# Side-chain substitutions in a minibinder against profilin

The target is profilin from Percomorphaceae.

Target sequence: MSWQSYIDNLVKTGDIDEAAIVGYQCNAEGIWAATEGYKNITVDEIKRLAGTRTDFGASGPCVGGMKCRMLRDNLDDEGLHSMQLKTVADGSGNAYMVCIGKTCKSFVIAKGKKDAQGGNVNQAVCSIVEYLRKNNS

Starting binder sequence: QNFDSDAADTRYMLLLLRNFIRRLRRARRRGVSADAEVVREDRKYVRWLLNQLRRRGPNSPAYREALRMVNQ

This is the structural model for those sequences.
């Protein structure tokens, strides 16, 4: 299965506006697959997600250039492997749920559509993460 | 016989639920407002998790465990 196939499956759920799979290994950070709106995710954004994240409570990360507030960080917690964010409201007042899941080698990232239930976004990401981790990916 | 991935998803949902309940209890002990964004979002997610577990089996051991966590 190609990395793009995972992106396509995320979008097919109907809850996902943008998605990406990015490698986080030091000196090998980069986009493996992404929707058009997430093709601008930077190495610096990936490095910050892969680091200690101790300042995320005060100054949340950017994903694809969009500033986020951290709701909860279980990215390095065994059995959970996920972090939930909410984008800072845009010019129309809309904020979007973002889930980041951690596989053995990558982050699976999804931004929900307007009004998508956060649980649906999170479950979509975490199902992929669980599958990939079972296959040592 | 049930051989699908629903058992793995159910275990994951119980882990998340335990985490959120601990977060909500901590927030209450620290006097964080019930109207704070983090608390409201955590409660929405707890409701979503309970609904998923109930839909999968309202008489299941997993849903009974979920209700025990919420009521403790």
């Amino acid at each position: 299965m190609s990395w793009q196939s995972y992106i396509d499956n995320l979008v097919k759920t109907g809850d996902i506006d943008e998605a990406a799979i990015v490698g986080y290994q030091c000196n090998a950070e980069g986009i493996w697959a992404a929707t058009e709106g997430y093709k601008n995710i930077t190495v610096d954004e990936i490095k910050r997600l892969a680091g200690t994240r101790t300042d995320f409570g005060a100054s949340g990360p950017c994903v694809g250039g969009m500033k986020c507030r951290m709701l909860r960080d279980n990215l390095d917690d065994e059995g959970l492997h996920s972090m939930q964010l909410k984008t800072v409201a845009d010019g129309s007042g809309n904020a979007y749920m973002v889930c980041i899941g951690k596989t053995c080698k990558s982050f699976v990232i999804a931004k929900g559509k307007k009004d998508a239930q956060g649980g649906n976004v999170n479950q979509a990401v975490c199902s992929i993460v669980e599958y990939l981790r079972k296959n040592n990916s | 016989q049930n051989f699908d991935s629903d058992a793995a998803d159910t275990r994951y949902m119980l882990l998340l639920l335990r985490n959120f309940i601990r977060r909500l209890r901590r927030a209450r002990r620290r006097g964080v407002s019930a109207d704070a964004e983090v608390v409201r979002e955590d409660r929405k997610y707890v409701r979503w998790l309970l609904n998923q577990l109930r839909r999968r089996g309202p008489n299941s051991p997993a849903y009974r465990e979920a209700l025990r966590m919420v009521n403790q």

All structures and outcomes described here are computed predictions, and none comes from a measurement.

## 1. D to A at position 4

With the starting binder as the baseline, the first mutant changes D to A at position 4, and the modelled interface improves greatly. In the binder's N-terminal loop, D4 has no lasting contact with the target, whereas A4 rests against target S127. The neighbouring binder residue F3 also settles onto target M1, Y6 and N9, although binder Y12 loses its contact with target G79 and its hydrogen bond to the backbone of target L80. Removing a negative charge near target E130 plausibly lets the loop lie closer. This mutant becomes the baseline.

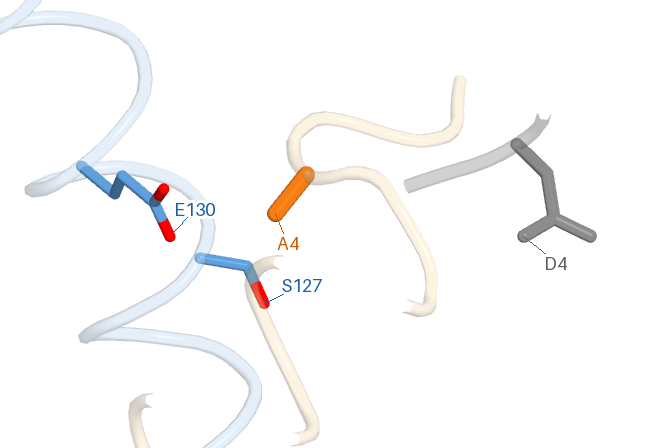
D to A at position 4, with the old binder laid onto the new pose, showing the old side chain in gray, the new one in orange, and target S127 and E130 in blue. Throughout, dashed lines are the polar contacts of just the one model drawn; the text follows the consensus of the predictions, so the two can differ.

## 2. F to L at position 20

Changing F to L at position 20, in helix 1, is predicted to be strongly beneficial. Either side chain lies against target R72. Elsewhere, binder Y45 gains contact with that arginine and binder E37 forms a salt bridge to target K86, while binder Y12 loses a hydrogen bond to target N122. The contacts at position 20 do not explain so large a gain, though the smaller leucine may leave more room around R72. The mutation is carried forward.

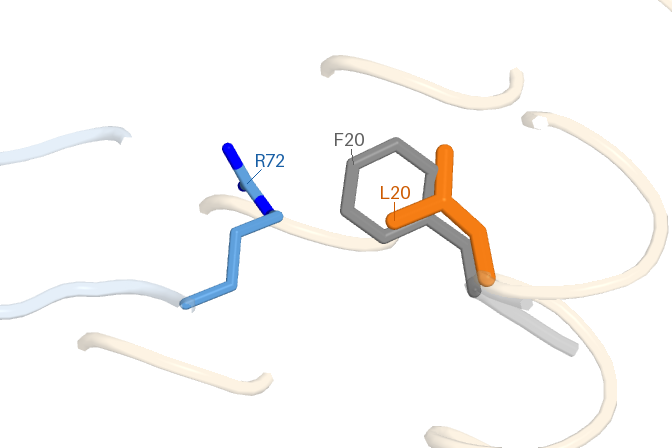
F to L at position 20, beside target R72.

## 3. L to Y at position 20 and Y to E at position 45

This mutant combines L to Y at position 20 with Y to E at position 45, and is expected to be a much weaker binder. Binder Y20 still touches target R72 and adds a hydrogen bond to target Q84. In helix 2, however, binder Y45 covers target R72, G119 and N122 and hydrogen-bonds to N122, whereas E45 offers only a hydrogen bond to the G119 backbone. Losing the broad aromatic surface is a likely cost, but the mutations cannot be judged separately. The baseline stays.

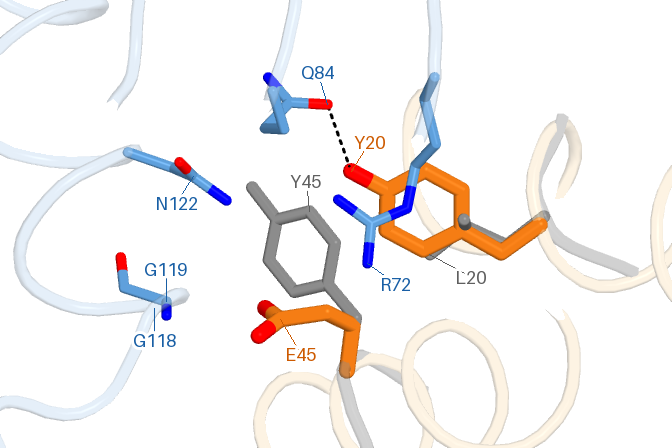
L to Y at position 20 and Y to E at position 45, with target R72, Q84, G118, G119 and N122.

## 4. N to S at position 19

The mutation N to S at position 19 is predicted to be neutral. On helix 1, binder N19 leans on target L80, and the shorter serine only grazes target N74 and L80. The asparagine's packing therefore seems to contribute little. The baseline keeps N19.

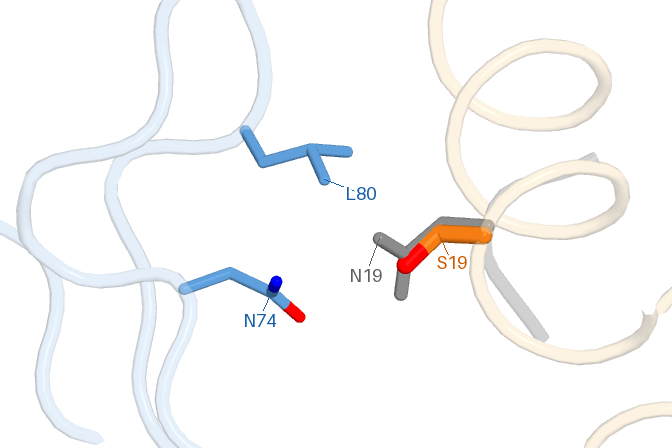
N to S at position 19, near target N74 and L80.

## 5. E to I at position 41

With E to I at position 41, in helix 2, the modelled interface deteriorates. Isoleucine preserves the contact with target L71 but cannot make the glutamate's salt bridge to target K86. Binder E37 and V38 also come away from L71, while binder D9 gains a hydrogen bond to target S127. Glutamate probably suits this site because its methylene groups meet the leucine while its charged tip reaches the lysine. The mutation is dropped.

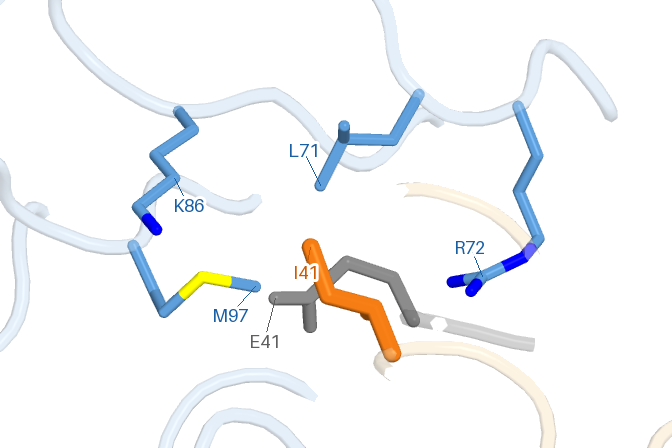
E to I at position 41, among target L71, R72, K86 and M97.

## 6. N to K at position 19 and L to W at position 20

Together, N to K at position 19 and L to W at position 20 are predicted to be strongly deleterious. Binder K19 keeps the contact with target L80 and adds a salt bridge to target D77, and binder W20 remains against target R72. Yet the binder shifts, pulling its Y12 off target C126 and its L15 off target G79 and L80. The bulky tryptophan may be responsible, which would fit leucine's advantage over phenylalanine, but the lysine could also contribute. Neither mutation is kept.

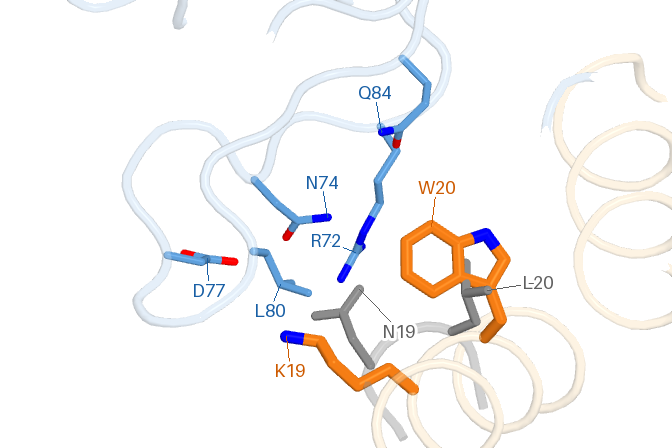
N to K at position 19 and L to W at position 20, with target R72, N74, D77, L80 and Q84.

## 7. A to S at position 4 and Y to L at position 12

Pairing A to S at position 4 with Y to L at position 12 gives what is expected to be a stronger binder. In the current baseline, binder A4 only brushes target S127 and E130; serine sits against them and hydrogen-bonds to S127. On helix 1, binder L12 retains the tyrosine's contacts with target L80 and C126, and binder A8 now reaches target E130. A small hydroxyl group and a compact hydrophobic side chain each make chemical sense here, but neither can be credited alone. Both enter the baseline.

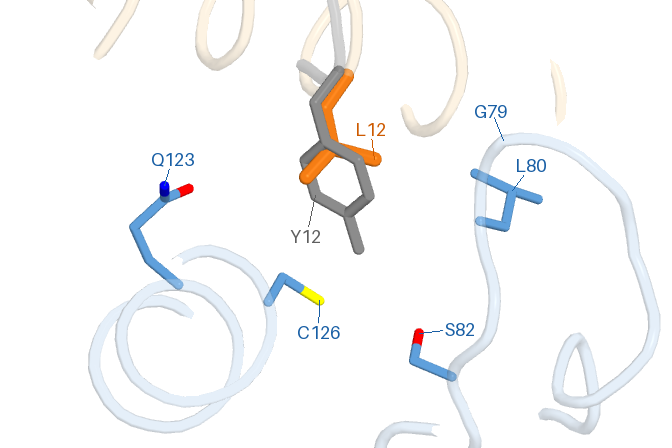
Y to L at position 12, with target G79, L80, S82, Q123 and C126.

## 8. V to E at position 38

After V to E at position 38, the modelled interface is about as good as before. The valine, on helix 2, rests on target L71, which the glutamate scarcely reaches. This hydrophobic contact appears dispensable, but the change brings no advantage and binder V38 remains.

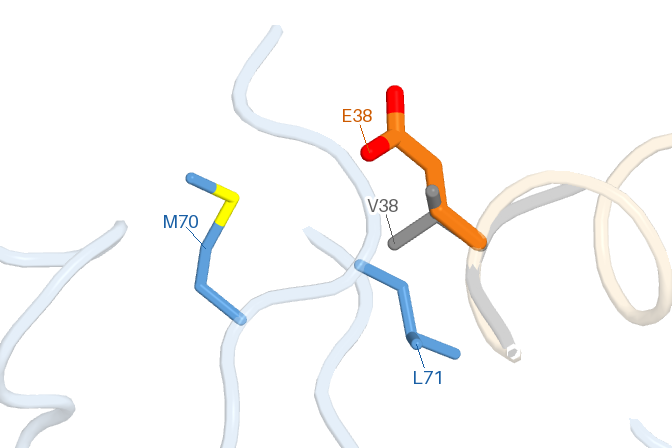
V to E at position 38, beside target M70 and L71.

## 9. A to G at position 8 and L to R at position 12

The combination of A to G at position 8 and L to R at position 12 is predicted to be neutral. Lacking a methyl group, binder G8 nearly loses touch with target E130. Binder R12 leaves target L80 but stays on target C126, adding a hydrogen bond to target Q123 and a salt bridge to E130.

Meanwhile, binder S4 loses its hydrogen bond to target S127 and its contact with E130, binder N19 leaves L80, and binder D9 approaches the like-charged E130. Gains and losses seem to cancel, and the baseline is unchanged.

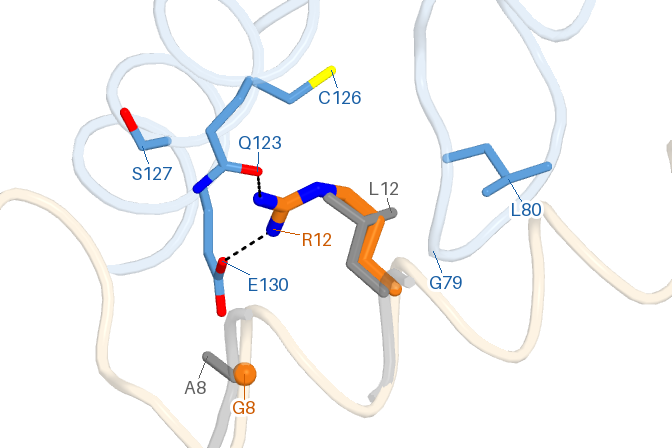
A to G at position 8 and L to R at position 12, with target G79, L80, Q123, C126, S127 and E130.

## 10. N to E at position 19 and E to Q at position 41

When N to E at position 19 accompanies E to Q at position 41, the modelled interface deteriorates. Binder E19 trades packing against target L80 for a hydrogen bond to target N74. Binder Q41 touches target L71 and M97 but lacks the baseline's salt bridge to target K86 and backbone hydrogen bond with target R72. Binder E37 also loses target R69 and L71, and binder S4 loses target E130. As in mutant 5, the result suggests that the charge at position 41 matters, although position 19 may share the cost. Both mutations are set aside.

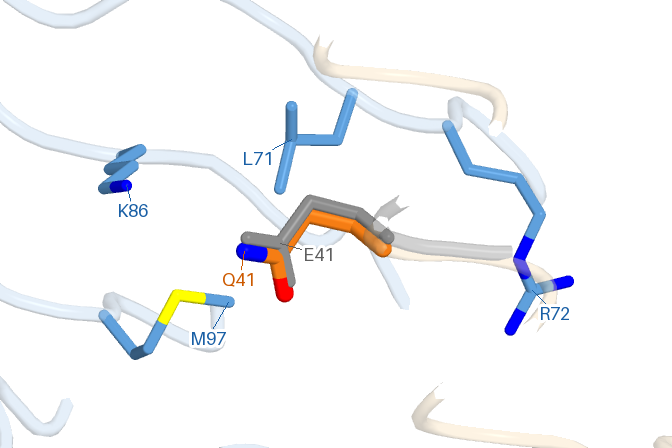
E to Q at position 41, among target L71, R72, K86 and M97.

## 11. E to D at position 37

A mutant with E to D at position 37, on helix 2, is expected to bind about as well as the baseline. The shorter acid keeps the salt bridges to target R69 and K86 but no longer touches target L71. Binder E41 gains contact with target M97, and binder N19 loses target L80. Charge appears to matter more than length here. The baseline retains E37.

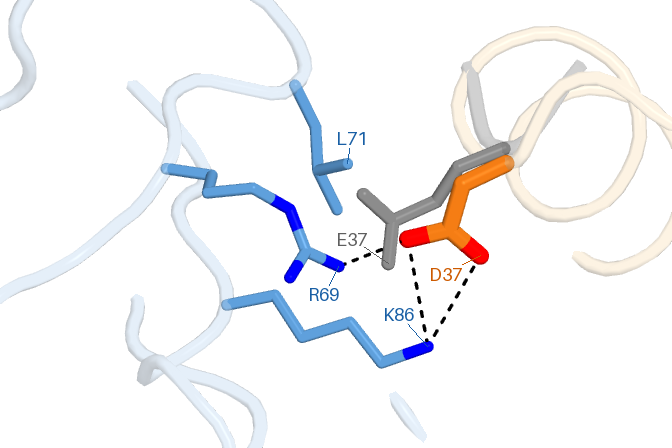
E to D at position 37, with target R69, L71 and K86.

## 12. Y to N at position 45

On its own, Y to N at position 45 is predicted to be highly deleterious. The tyrosine spans target R72, G119 and N122 and hydrogen-bonds to N122. The mutant cannot be placed reliably on the target, so its contacts are unknown. A small polar side chain probably cannot replace the ring's packing, in keeping with the glutamate in mutant 3. Binder Y45 stays.

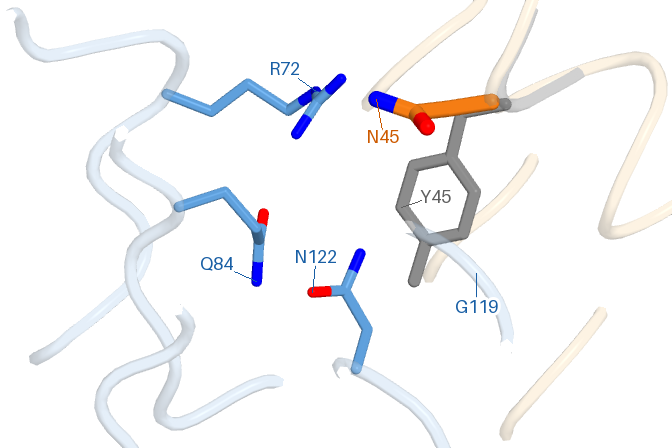
Y to N at position 45, with the mutant laid onto the earlier design's pose beside target R72, Q84, G119 and N122.

## 13. Q to R at position 1 and D to L at position 42

Carrying Q to R at position 1 and D to L at position 42, this mutant is expected to be a far weaker binder. In the baseline, the binder's terminal Q1 touches target N9, and its D42, on helix 2, forms a salt bridge with target R72. The mutant's placement is too uncertain to reveal new contacts. Depriving R72 of its acidic partner is a plausible cause, but neither mutation is tested alone, and neither is adopted.

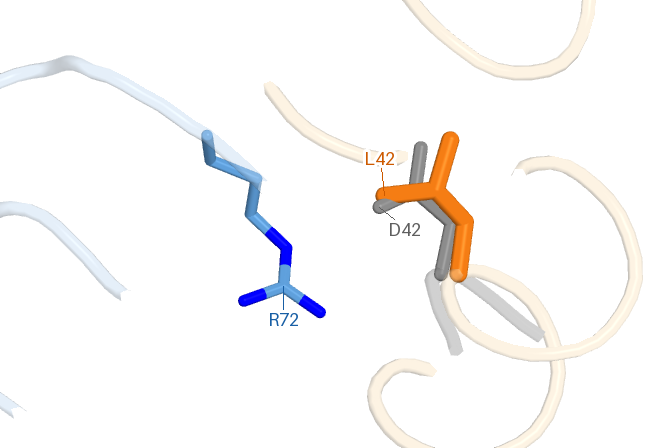
D to L at position 42, with the mutant laid onto the earlier design's pose beside target R72.

## 14. L to I at position 16

Changing L to I at position 16, in helix 1, leaves the modelled interface roughly level with the baseline. Leucine lies against target L80, whereas isoleucine, which branches nearer the backbone, only skims it. Binder Q1 gains a backbone hydrogen bond with target N9, while binder S4 loses packing against target S127 and E130, and binder A8 against E130. These changes seem to have little net effect, and binder L16 is retained.

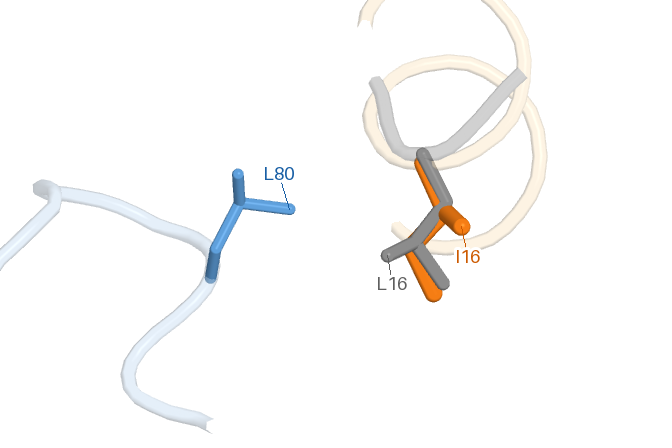
L to I at position 16, beside target L80.

## 15. V to I at position 38

The mutation V to I at position 38 is predicted to be neutral. Each side chain contacts target L71, and the extra carbon finds no new partner. Together with mutant 8, this suggests a tolerant position. The baseline stands.

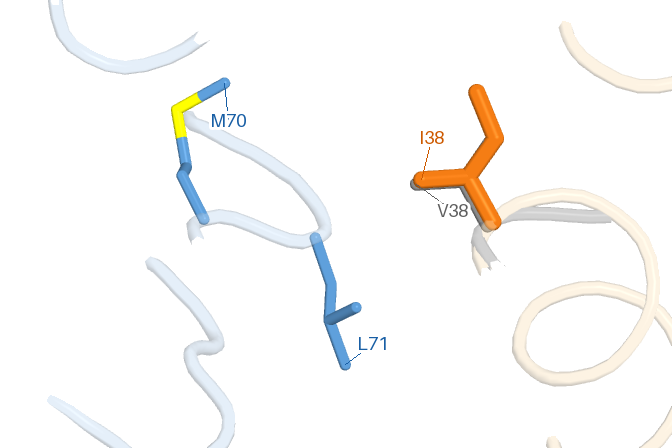
V to I at position 38, near target M70 and L71.

## 16. R to W at position 23

With R to W at position 23, on helix 1, the modelled interface deteriorates sharply. Binder R23 hydrogen-bonds to the backbone of target L71 and lies along target R72 despite their like charges. Tryptophan makes no persistent target contact. Farther away, binder S4 loses packing against target S127 and E130, binder A8 leaves E130, and binder D9 draws near that like charge. The arginine's reach and hydrogen bonding apparently outweigh any repulsion, and the mutation is not kept.

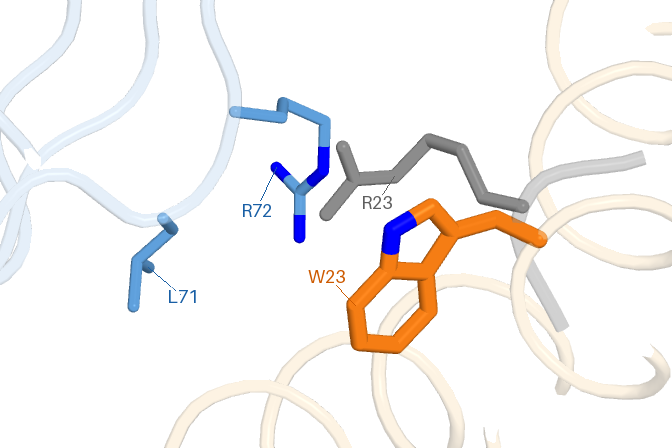
R to W at position 23, with target L71 and R72.

## What this profilin wants from a binder

The best design overall is mutant 7, which differs from the start by D to S at position 4, Y to L at position 12 and F to L at position 20. Its interface is modelled with confidence, and it is expected to be a much stronger binder than the starting design.

Final binder sequence: QNFSSDAADTRLMLLLLRNLIRRLRRARRRGVSADAEVVREDRKYVRWLLNQLRRRGPNSPAYREALRMVNQ

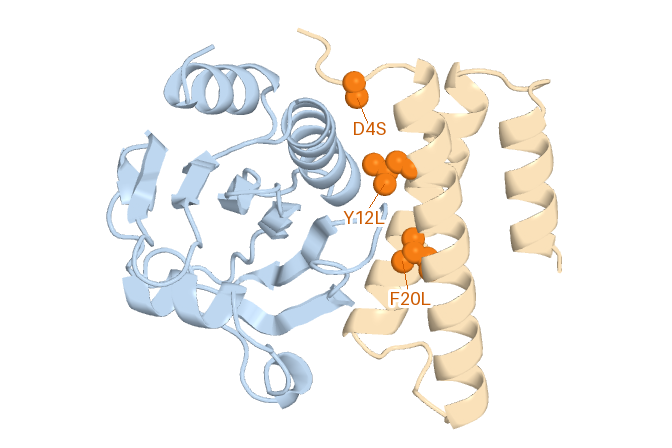
The whole final complex, with the target in pale blue, the binder in pale orange and the side chains that differ from the start as orange spheres.

The predictions favor a binder that surrounds target R72 with leucine at position 20, arginine at 23, tyrosine at 45 and probably aspartate at 42. They also favor glutamate at position 41, facing target K86, while either acid at 37 pairs with target R69 and K86. Binder W48 contacts target Q117, G119, N120 and Q123, though no mutant tests its importance.

Near the binder's N terminus, the models prefer a small, uncharged residue at position 4 beside target S127, which may help seat binder F3. Leucines at binder positions 12, 15 and 16 cover the patch around target L80, with isoleucine tolerated at 16. Position 38 accepts varied side chains, and position 19 accepts serine.

The predictions argue against aspartate at binder position 4, aromatic bulk at 20, tryptophan at 23, small polar residues at 45, and removing the negative charge at 41 or, less certainly, 42. They favor preserving these existing interactions over adding a hydrogen bond or salt bridge at the expense of the surrounding packing.